Scientist: Here is the starting antibody Fv: VH: QVQLQHSGGGLEQPGGSLRISCAASGFSFNTLIVSWVRQAPGKGLQWVSTIMIPLGFIHYADSVRGRFTVSRDTSKNMVYLQMNSLRVEDTALYYCVKGNQGKAFWGQGTLVTVSS VL: DIQMTQSPATLSVSPGETVTLSCRASQSVYGYYAWYRHKAGQAPMILVSGAPPGTSGAPARFSGSGYGTEFTLTITSLQSEDFAVYYCLQFYSPRRTFGQGTKVEVK

Its target is a bacterial DUF4258 domain-containing protein: MRTEERGPIREEEVFEAIQVGEVIESYEDDKPYPSILVYGRTAQGRPLHLVCAYAEEEDLAIVITAYEPDPLRWIGYRERR

The two are predicted to dock like this:
């Protein structure tokens, strides 16, 4: 099994991925906020998964975690194997 | 088949309110993004607002901020645009647009006319 | 807001010609741009997107190019339905902006 590392995910990359993002899972029971799993690509094509919650007072998604999805665990970066 | 159906347009006076809506049939809203775009008579396309996550992340054009409110009901596949404090310059054909820009689906539009 | 400036404002051409429309962003939008055709009485139709690249469903005669601040739409062999107004759009910013439009009209 091969681990692939492309360096730290930059904040700009997270924003870029959100702009084209698709919700692929929802976690309505997450605490302290409900959250969603978003798939999107960065401006330079890097595939990202983002776990997001919404901070209503800031009119902005709060990204809890971001990672590059493992193609061995994900079909087309959207469906779990 | 995906269909985006508009409703709720019509004639209103300045200072009045209208709510327009956009419904998707055949698919649920599974993307983060639904936008409202309008075209005033004789003018080009103007972005109005975007709702950007199931949790209500929303952006507005400066010309409508504080007067227009976008909301959605994902269980009914509905997106709403509440237009308050209407002005004559809000007269336009209003479109809802679903999806990212690679697969954007446009509704047929609904006419909002604001005149005294 | 990011300004999108289209040129030319109007283009007078004959059916069957090949044309190129231009759009310039006031700052980099990377590949986050799209081109639309808008015919009177119809909803705008997306032709090209830079993110993801290409389009699905648009006729093959439409192609887009560009990255960053400068974008083009090329239409080969203009058809009767192509005499319309064309808009570029940036969607890098949550605050989307359209260009002012380019009218393609019959000569």
């Amino acid at each position: 099994m091969r681990t692939e590392e492309r360096g730290p995910i930059r904040e700009e990359e997270v924003f870029e991925a959100i702009q084209v993002g698709e919700v692929i899972e929802s976690y309505e029971d997450d605490k302290p906020y409900p959250s969603i799993l978003v798939y999107g690509r960065t401006a330079q094509g890097r595939p990202l998964h983002l776990v997001c919650a919404y901070a209503e007072e800031e009119d902005l998604a709060i990204v809890i975690t971001a990672y590059e999805p493992d193609p061995l665990r994900w079909i087309g970066y959207r469906e779990r194997r | 088949q995906v269909q985006l159906q508009h409703s709720g347009g019509g004639l209103e006076q300045p200072g009045g309110s209208l709510r327009i809506s956009c419904a998707a049939s055949g698919f649920s809203f599974n993307t983060l993004i639904v936008s409202w775009v309008r075209q005033a008579p004789g003018k080009g396309l103007q972005w109005v607002s975007t709702i950007m996550i199931p949790l209500g992340f929303i952006h507005y054009a400066d010309s409508v901020r504080g007067r227009f409110t976008v909301s959605r009901d994902t269980s009914k596949n509905m997106v709403y645009l509440q237009m308050n404090s209407l002005r004559v310059e809000d007269t336009a054909l209003y479109y809802c647009v679903k999806g990212n820009q690679g697969k954007a689906f446009w509704g047929q539009g609904t006419l909002v006319t604001v005149s005294s | 807001d990011i300004q999108m400036t289209q040129s030319p404002a109007t283009l007078s051409v004959s059916p069957g010609e090949t044309v190129t429309l231009s759009c310039r962003a006031s700052q980099s939008v990377y590949g986050y741009y799209a081109w639309y055709r808008h015919k009177a009485g119809q909803a705008p139709m997306i032709l090209v997107s830079g993110a993801p690249p290409g389009t699905s469903g648009a006729p093959a005669r439409f192609s887009g190019s560009g990255y960053g601040t400068e974008f083009t739409l090329t239409i080969t062999s203009l058809q009767s339905e192509d005499f319309a107004v064309y808009y570029c759009l940036q969607f890098y910013s949550p605050r989307r902006t359209f260009g002012q439009g380019t009218k393609v009209e019959v000569k």

How does it sit?

Colleague: The structures and binding effects we discuss are all calculated, not measured. Numbering is sequential along each chain, and binder residues carry VH or VL. VH covers a hydrophobic patch including target I18, V23, I36 and V38, while VL meets helical E16 and Q19 and the loop at A43.

Scientist: The first trial pairs VH N30P with VL R96Q. The asparagine hydrogen-bonds backbone to backbone with target V23, and the arginine bonds to Q19. Favourable or unfavourable?

Colleague: Predicted favourable, so this becomes the reference. The pose shifts: VH P30 rests against target I36 and Y54, VL Q96 has no lasting contact, and VH P54 and VL F91 gain backbone hydrogen bonds. The new seating may outweigh the lost bonds.

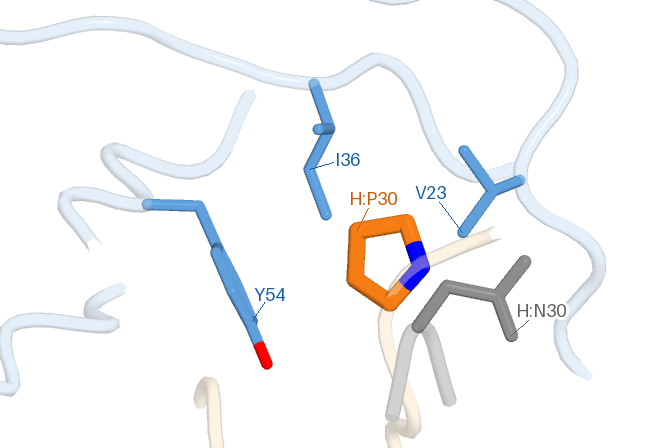
VH N30P by target V23, I36 and Y54, the old binder overlaid on the new pose, with old side chain gray, new orange and target blue. Only one of the repeated predictions is pictured each time, with dashes for its possible hydrogen bonds; the description keeps to bonds found in a majority of the models.

Scientist: VL A51 grazes target V20, while VL Y92 packs against and hydrogen-bonds to E16. Could VL A51L with Y92W tighten the hold?

Colleague: No, the predicted hold is looser, and no reliable pose emerges. Extra bulk or the missing tyrosine hydroxyl could be responsible.

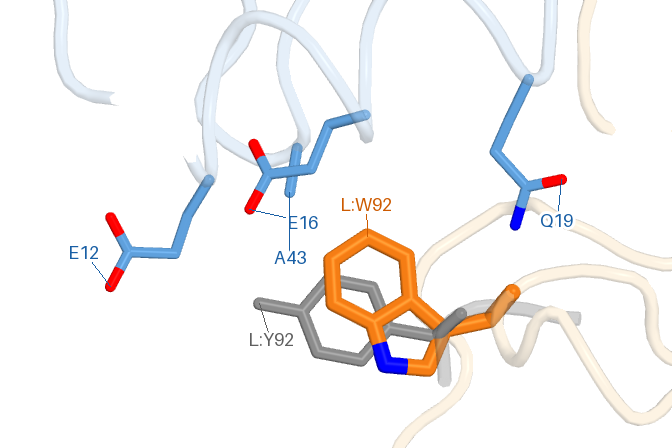
VL Y92W by target E12, E16, Q19 and A43.

Scientist: VH L32 lies against target G21, V23 and V38, and VL F91's backbone bonds to Q19. Would skipping VH L32G with VL F91Y mean missing a better binder?

Colleague: No, predicted binding declines, and the placement is uncertain. Glycine removes the hydrophobic side chain, a plausible cost, though the added hydroxyl may matter too.

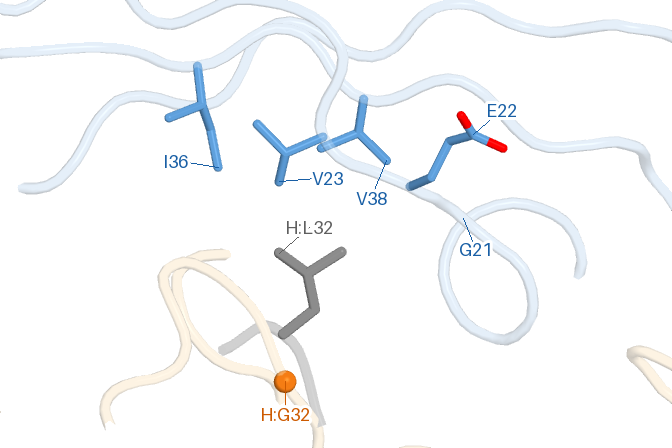
VH L32G by target G21, E22, V23, I36 and V38.

Scientist: VH M52 touches target F15, I18 and Q19. VL Y32 contacts E16, Q19, V20 and A43, bonding to the E16, R41 and A43 backbones. Is VH M52Y with VL Y32F likely to be stickier?

Colleague: Yes, much stickier by prediction, making it the reference. VH Y52 meets target F15 and Q19; VL F32 meets E16, Q19, T42 and A43; VL F91 now also leans on Q19. Aromatic packing may more than repay the hydroxyl's bonds, but neither substitution earns sole credit.

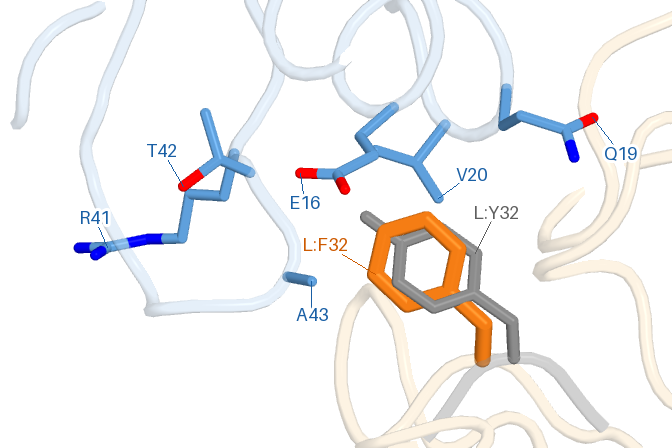
VL Y32F by target E16, Q19, V20, R41, T42 and A43.

Scientist: Take VH P54D with VL F32Y, which restores that hydroxyl. The proline touches target I18 and C52 and shares a backbone bond with V63. Favourable or unfavourable?

Colleague: Strongly unfavourable in the prediction, with no dependable pose. Tyrosine was accommodated earlier, so I suspect the charge entering a hydrophobic patch.

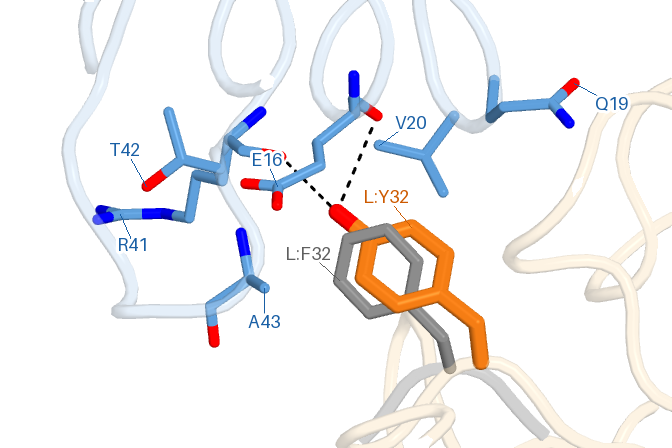
VL F32Y by target E16, Q19, V20, R41, T42 and A43.

Scientist: Could VH Y52D with VL Y92E grip more tightly? Those rings cover target F15 and Q19, and E16 and A43, respectively.

Colleague: No, the modelled grip is far looser and the pose unresolved. Both rings are gone, and the new glutamate may repel target E16.

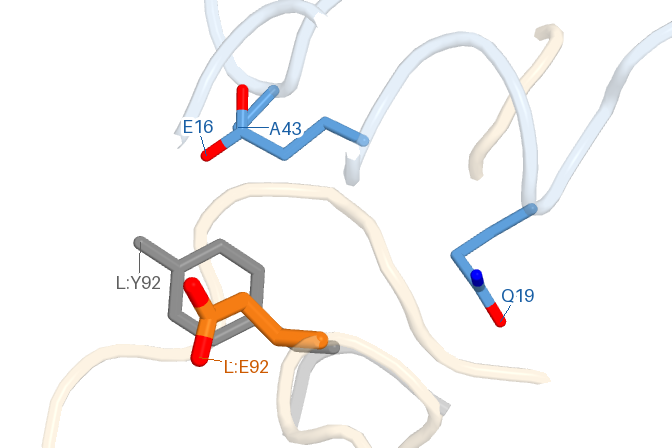
VL Y92E by target E16, Q19 and A43.

Scientist: VH Q101 shares a backbone bond with target Q19, and VL A51 brushes V20. Would I miss an improvement by dropping VH Q101W with VL A51S?

Colleague: No, predicted binding is about the same, so the reference stays. Serine still brushes V20 and tryptophan finds no stable contact. VL F91 loses its Q19 packing, but VH Y52 bonds to Q19 and VL F32 reaches V20, perhaps compensating.

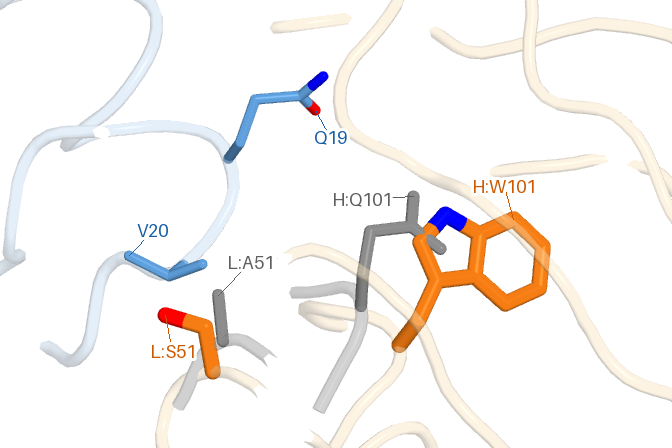
VL A51S and VH Q101W by target Q19 and V20.

Scientist: VH I33 rests on target I18 and Q19, and VH P54 on I18 and C52. Would VH I33L with P54E be stickier?

Colleague: No, it is expected to be much less sticky. The pose moves, the leucine only skims the target, the glutamate lies against I36, and VH Y52 and L55 leave F15. The hydrophobic patch probably accommodates charge poorly.

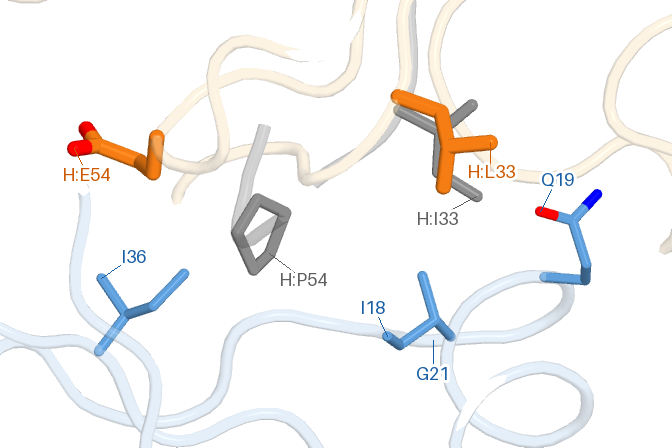
VH P54E and I33L by target I18, Q19, G21 and I36, the old binder overlaid on the new pose.

Scientist: How do you rate VH F29W with L32I? Both old residues touch target V23, the leucine also G21 and V38.

Colleague: Unfavourable, as computed. Tryptophan extends to target E25 and S26, but isoleucine loses V23, and VL F91 stops packing against Q19. Despite new hydrogen bonds to Q19, the close fit may suffer.

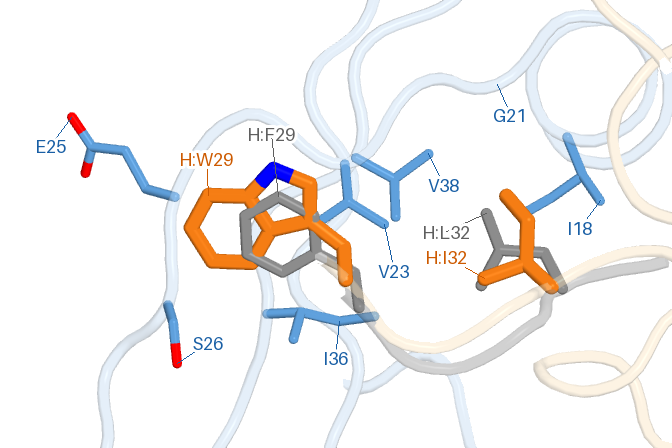
VH L32I and F29W by target I18, G21, V23, E25, S26, I36 and V38.

Scientist: Could VH L32T with L55F hold tighter? The first leucine covers target G21, V23 and V38, the second F15 and I18.

Colleague: No, far looser in the model. Phenylalanine reaches target I18, C52, A61 and V63, but threonine makes no persistent contact, and VH F29, P30 and I33 each lose one. Gains on one side apparently cannot cover losses on the other.

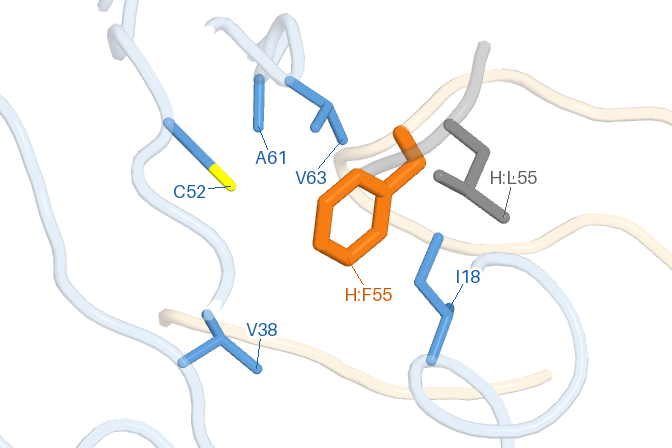
VH L55F by target I18, V38, C52, A61 and V63, the old binder overlaid on the new pose.

Scientist: VH L32P with Q101R replaces that leucine on target V38 and the glutamine bonded to Q19's backbone. Would omitting it cost me a better binder?

Colleague: No, predicted binding falls sharply, without a credible pose. Proline may distort CDR-H1, though arginine could contribute.

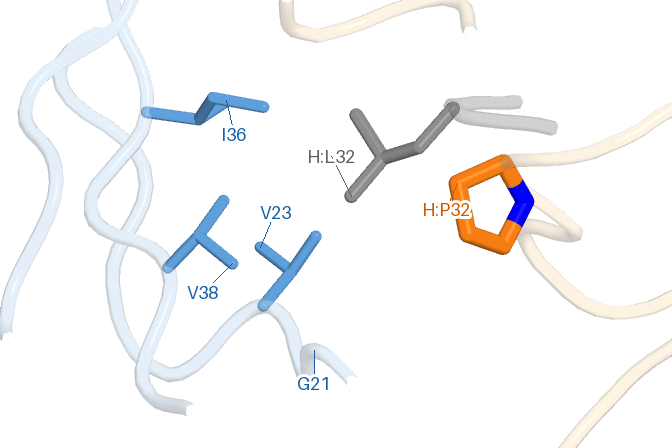
VH L32P by target G21, V23, I36 and V38.

Scientist: VH N100 touches target V20 and bonds to G21's backbone; VL Y30 touches A43. Is VH N100S with VL Y30L likely stickier?

Colleague: No, less sticky by prediction. Both keep their packing partners, but serine, perhaps too short, loses the G21 bond. VL Y67's bond to A43 and some neighbouring packing also disappear.

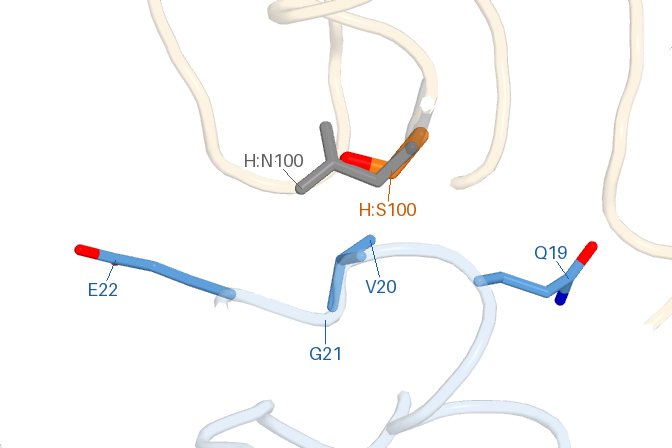
VH N100S by target Q19, V20, G21 and E22.

Scientist: VL F91 contacts target Q19 and V20, and VL P94 contacts F15. Is VL F91L with P94V favourable or unfavourable?

Colleague: Predicted very unfavourable, with no trustworthy pose. Losing the ring or the proline might reshape CDR-L3, but the contacts cannot settle that.

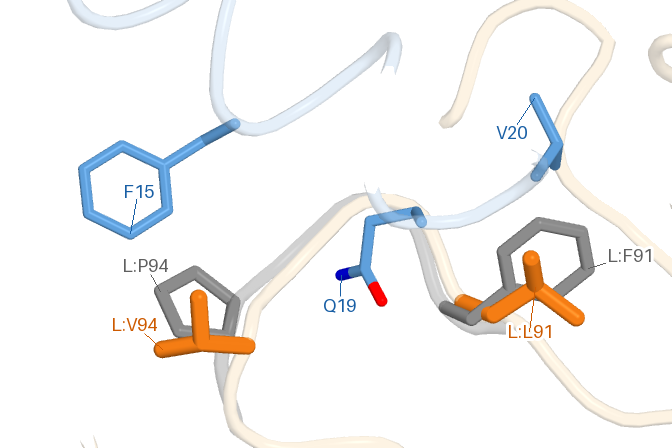
VL F91L and P94V by target F15, Q19 and V20.

Scientist: Could VH P54L with VL P94R tighten the hold? The first proline meets target I18, C52 and V63's backbone, the second F15.

Colleague: Yes, the computed hold is tighter, and this becomes the reference. Leucine gives up the backbone bond but contacts I18, C52, A61 and I62, while arginine keeps F15 and VH P30 gains V23. Fuller hydrophobic coverage is plausible, though the substitutions aren't separated.

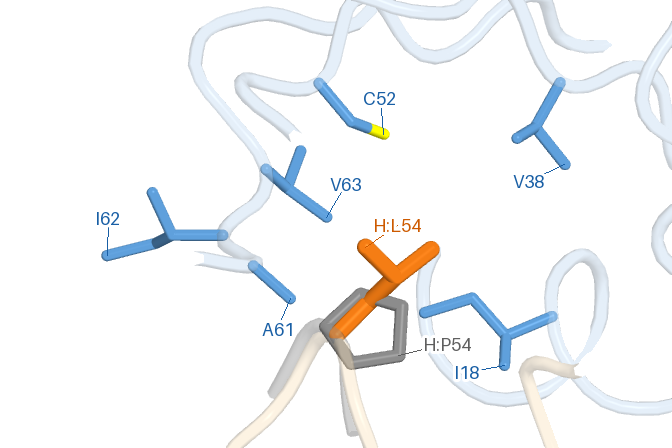
VH P54L by target I18, V38, C52, A61, I62 and V63.

Scientist: VH L54K with VL S93L changes that leucine and a serine skimming target F15 and Q19. Would skipping it lose a better binder?

Colleague: No, expected binding drops steeply, and no convincing pose appears. Burying lysine among hydrophobic residues is the likelier problem.

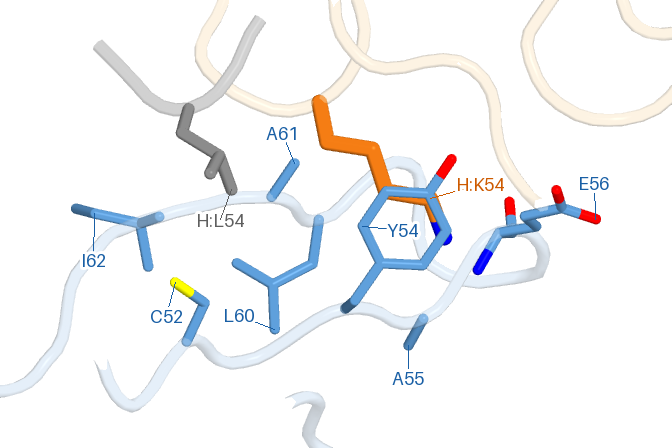
VH L54K by target C52, Y54, A55, E56, L60, A61 and I62, the variant overlaid on the earlier pose.

Scientist: VH Y52 lies against target F15 and Q19, and VL A51 just reaches V20. Would VH Y52K with VL A51G be stickier?

Colleague: No, far less sticky by prediction, with the pose undetermined. As with aspartate, a charge probably replaces the ring poorly, though glycine may also loosen CDR-L2.

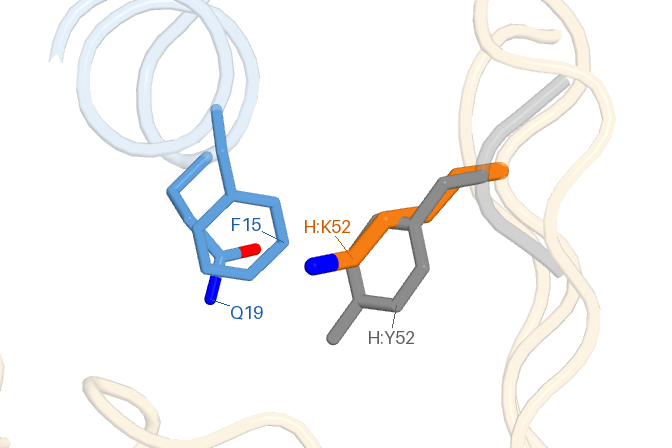
VH Y52K by target F15 and Q19, the variant overlaid on the earlier pose.

Scientist: Which design comes out best?

Colleague: The one carrying VH N30P, M52Y and P54L with VL Y32F, P94R and R96Q: VH: QVQLQHSGGGLEQPGGSLRISCAASGFSFPTLIVSWVRQAPGKGLQWVSTIYILLGFIHYADSVRGRFTVSRDTSKNMVYLQMNSLRVEDTALYYCVKGNQGKAFWGQGTLVTVSS VL: DIQMTQSPATLSVSPGETVTLSCRASQSVYGFYAWYRHKAGQAPMILVSGAPPGTSGAPARFSGSGYGTEFTLTITSLQSEDFAVYYCLQFYSRRQTFGQGTKVEVK

It is predicted to bind far better than the start, with moderate confidence in its interface.

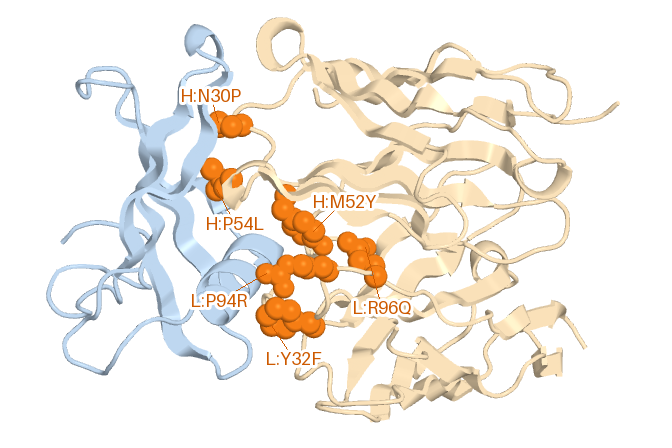
The final complex, target pale blue and binder pale orange, with changed side chains as orange spheres.

Scientist: So what does this target want?

Colleague: The predictions favour hydrophobic VH side chains: P30 on target V23 and Y54, L32 on V38, and I33, L54 and L55 around I18. They favour aromatics along the target helix, with VH Y52 on F15 and Q19, and VL F32, F91 and Y92 around E16 and Q19. VH N100 adds a hydrogen bond to G21's backbone. Avoid charges at VH 52 and 54, and be wary of replacing VH L32 or VL F91 and Y92. Since every substitution comes paired, these single-position preferences remain inferences.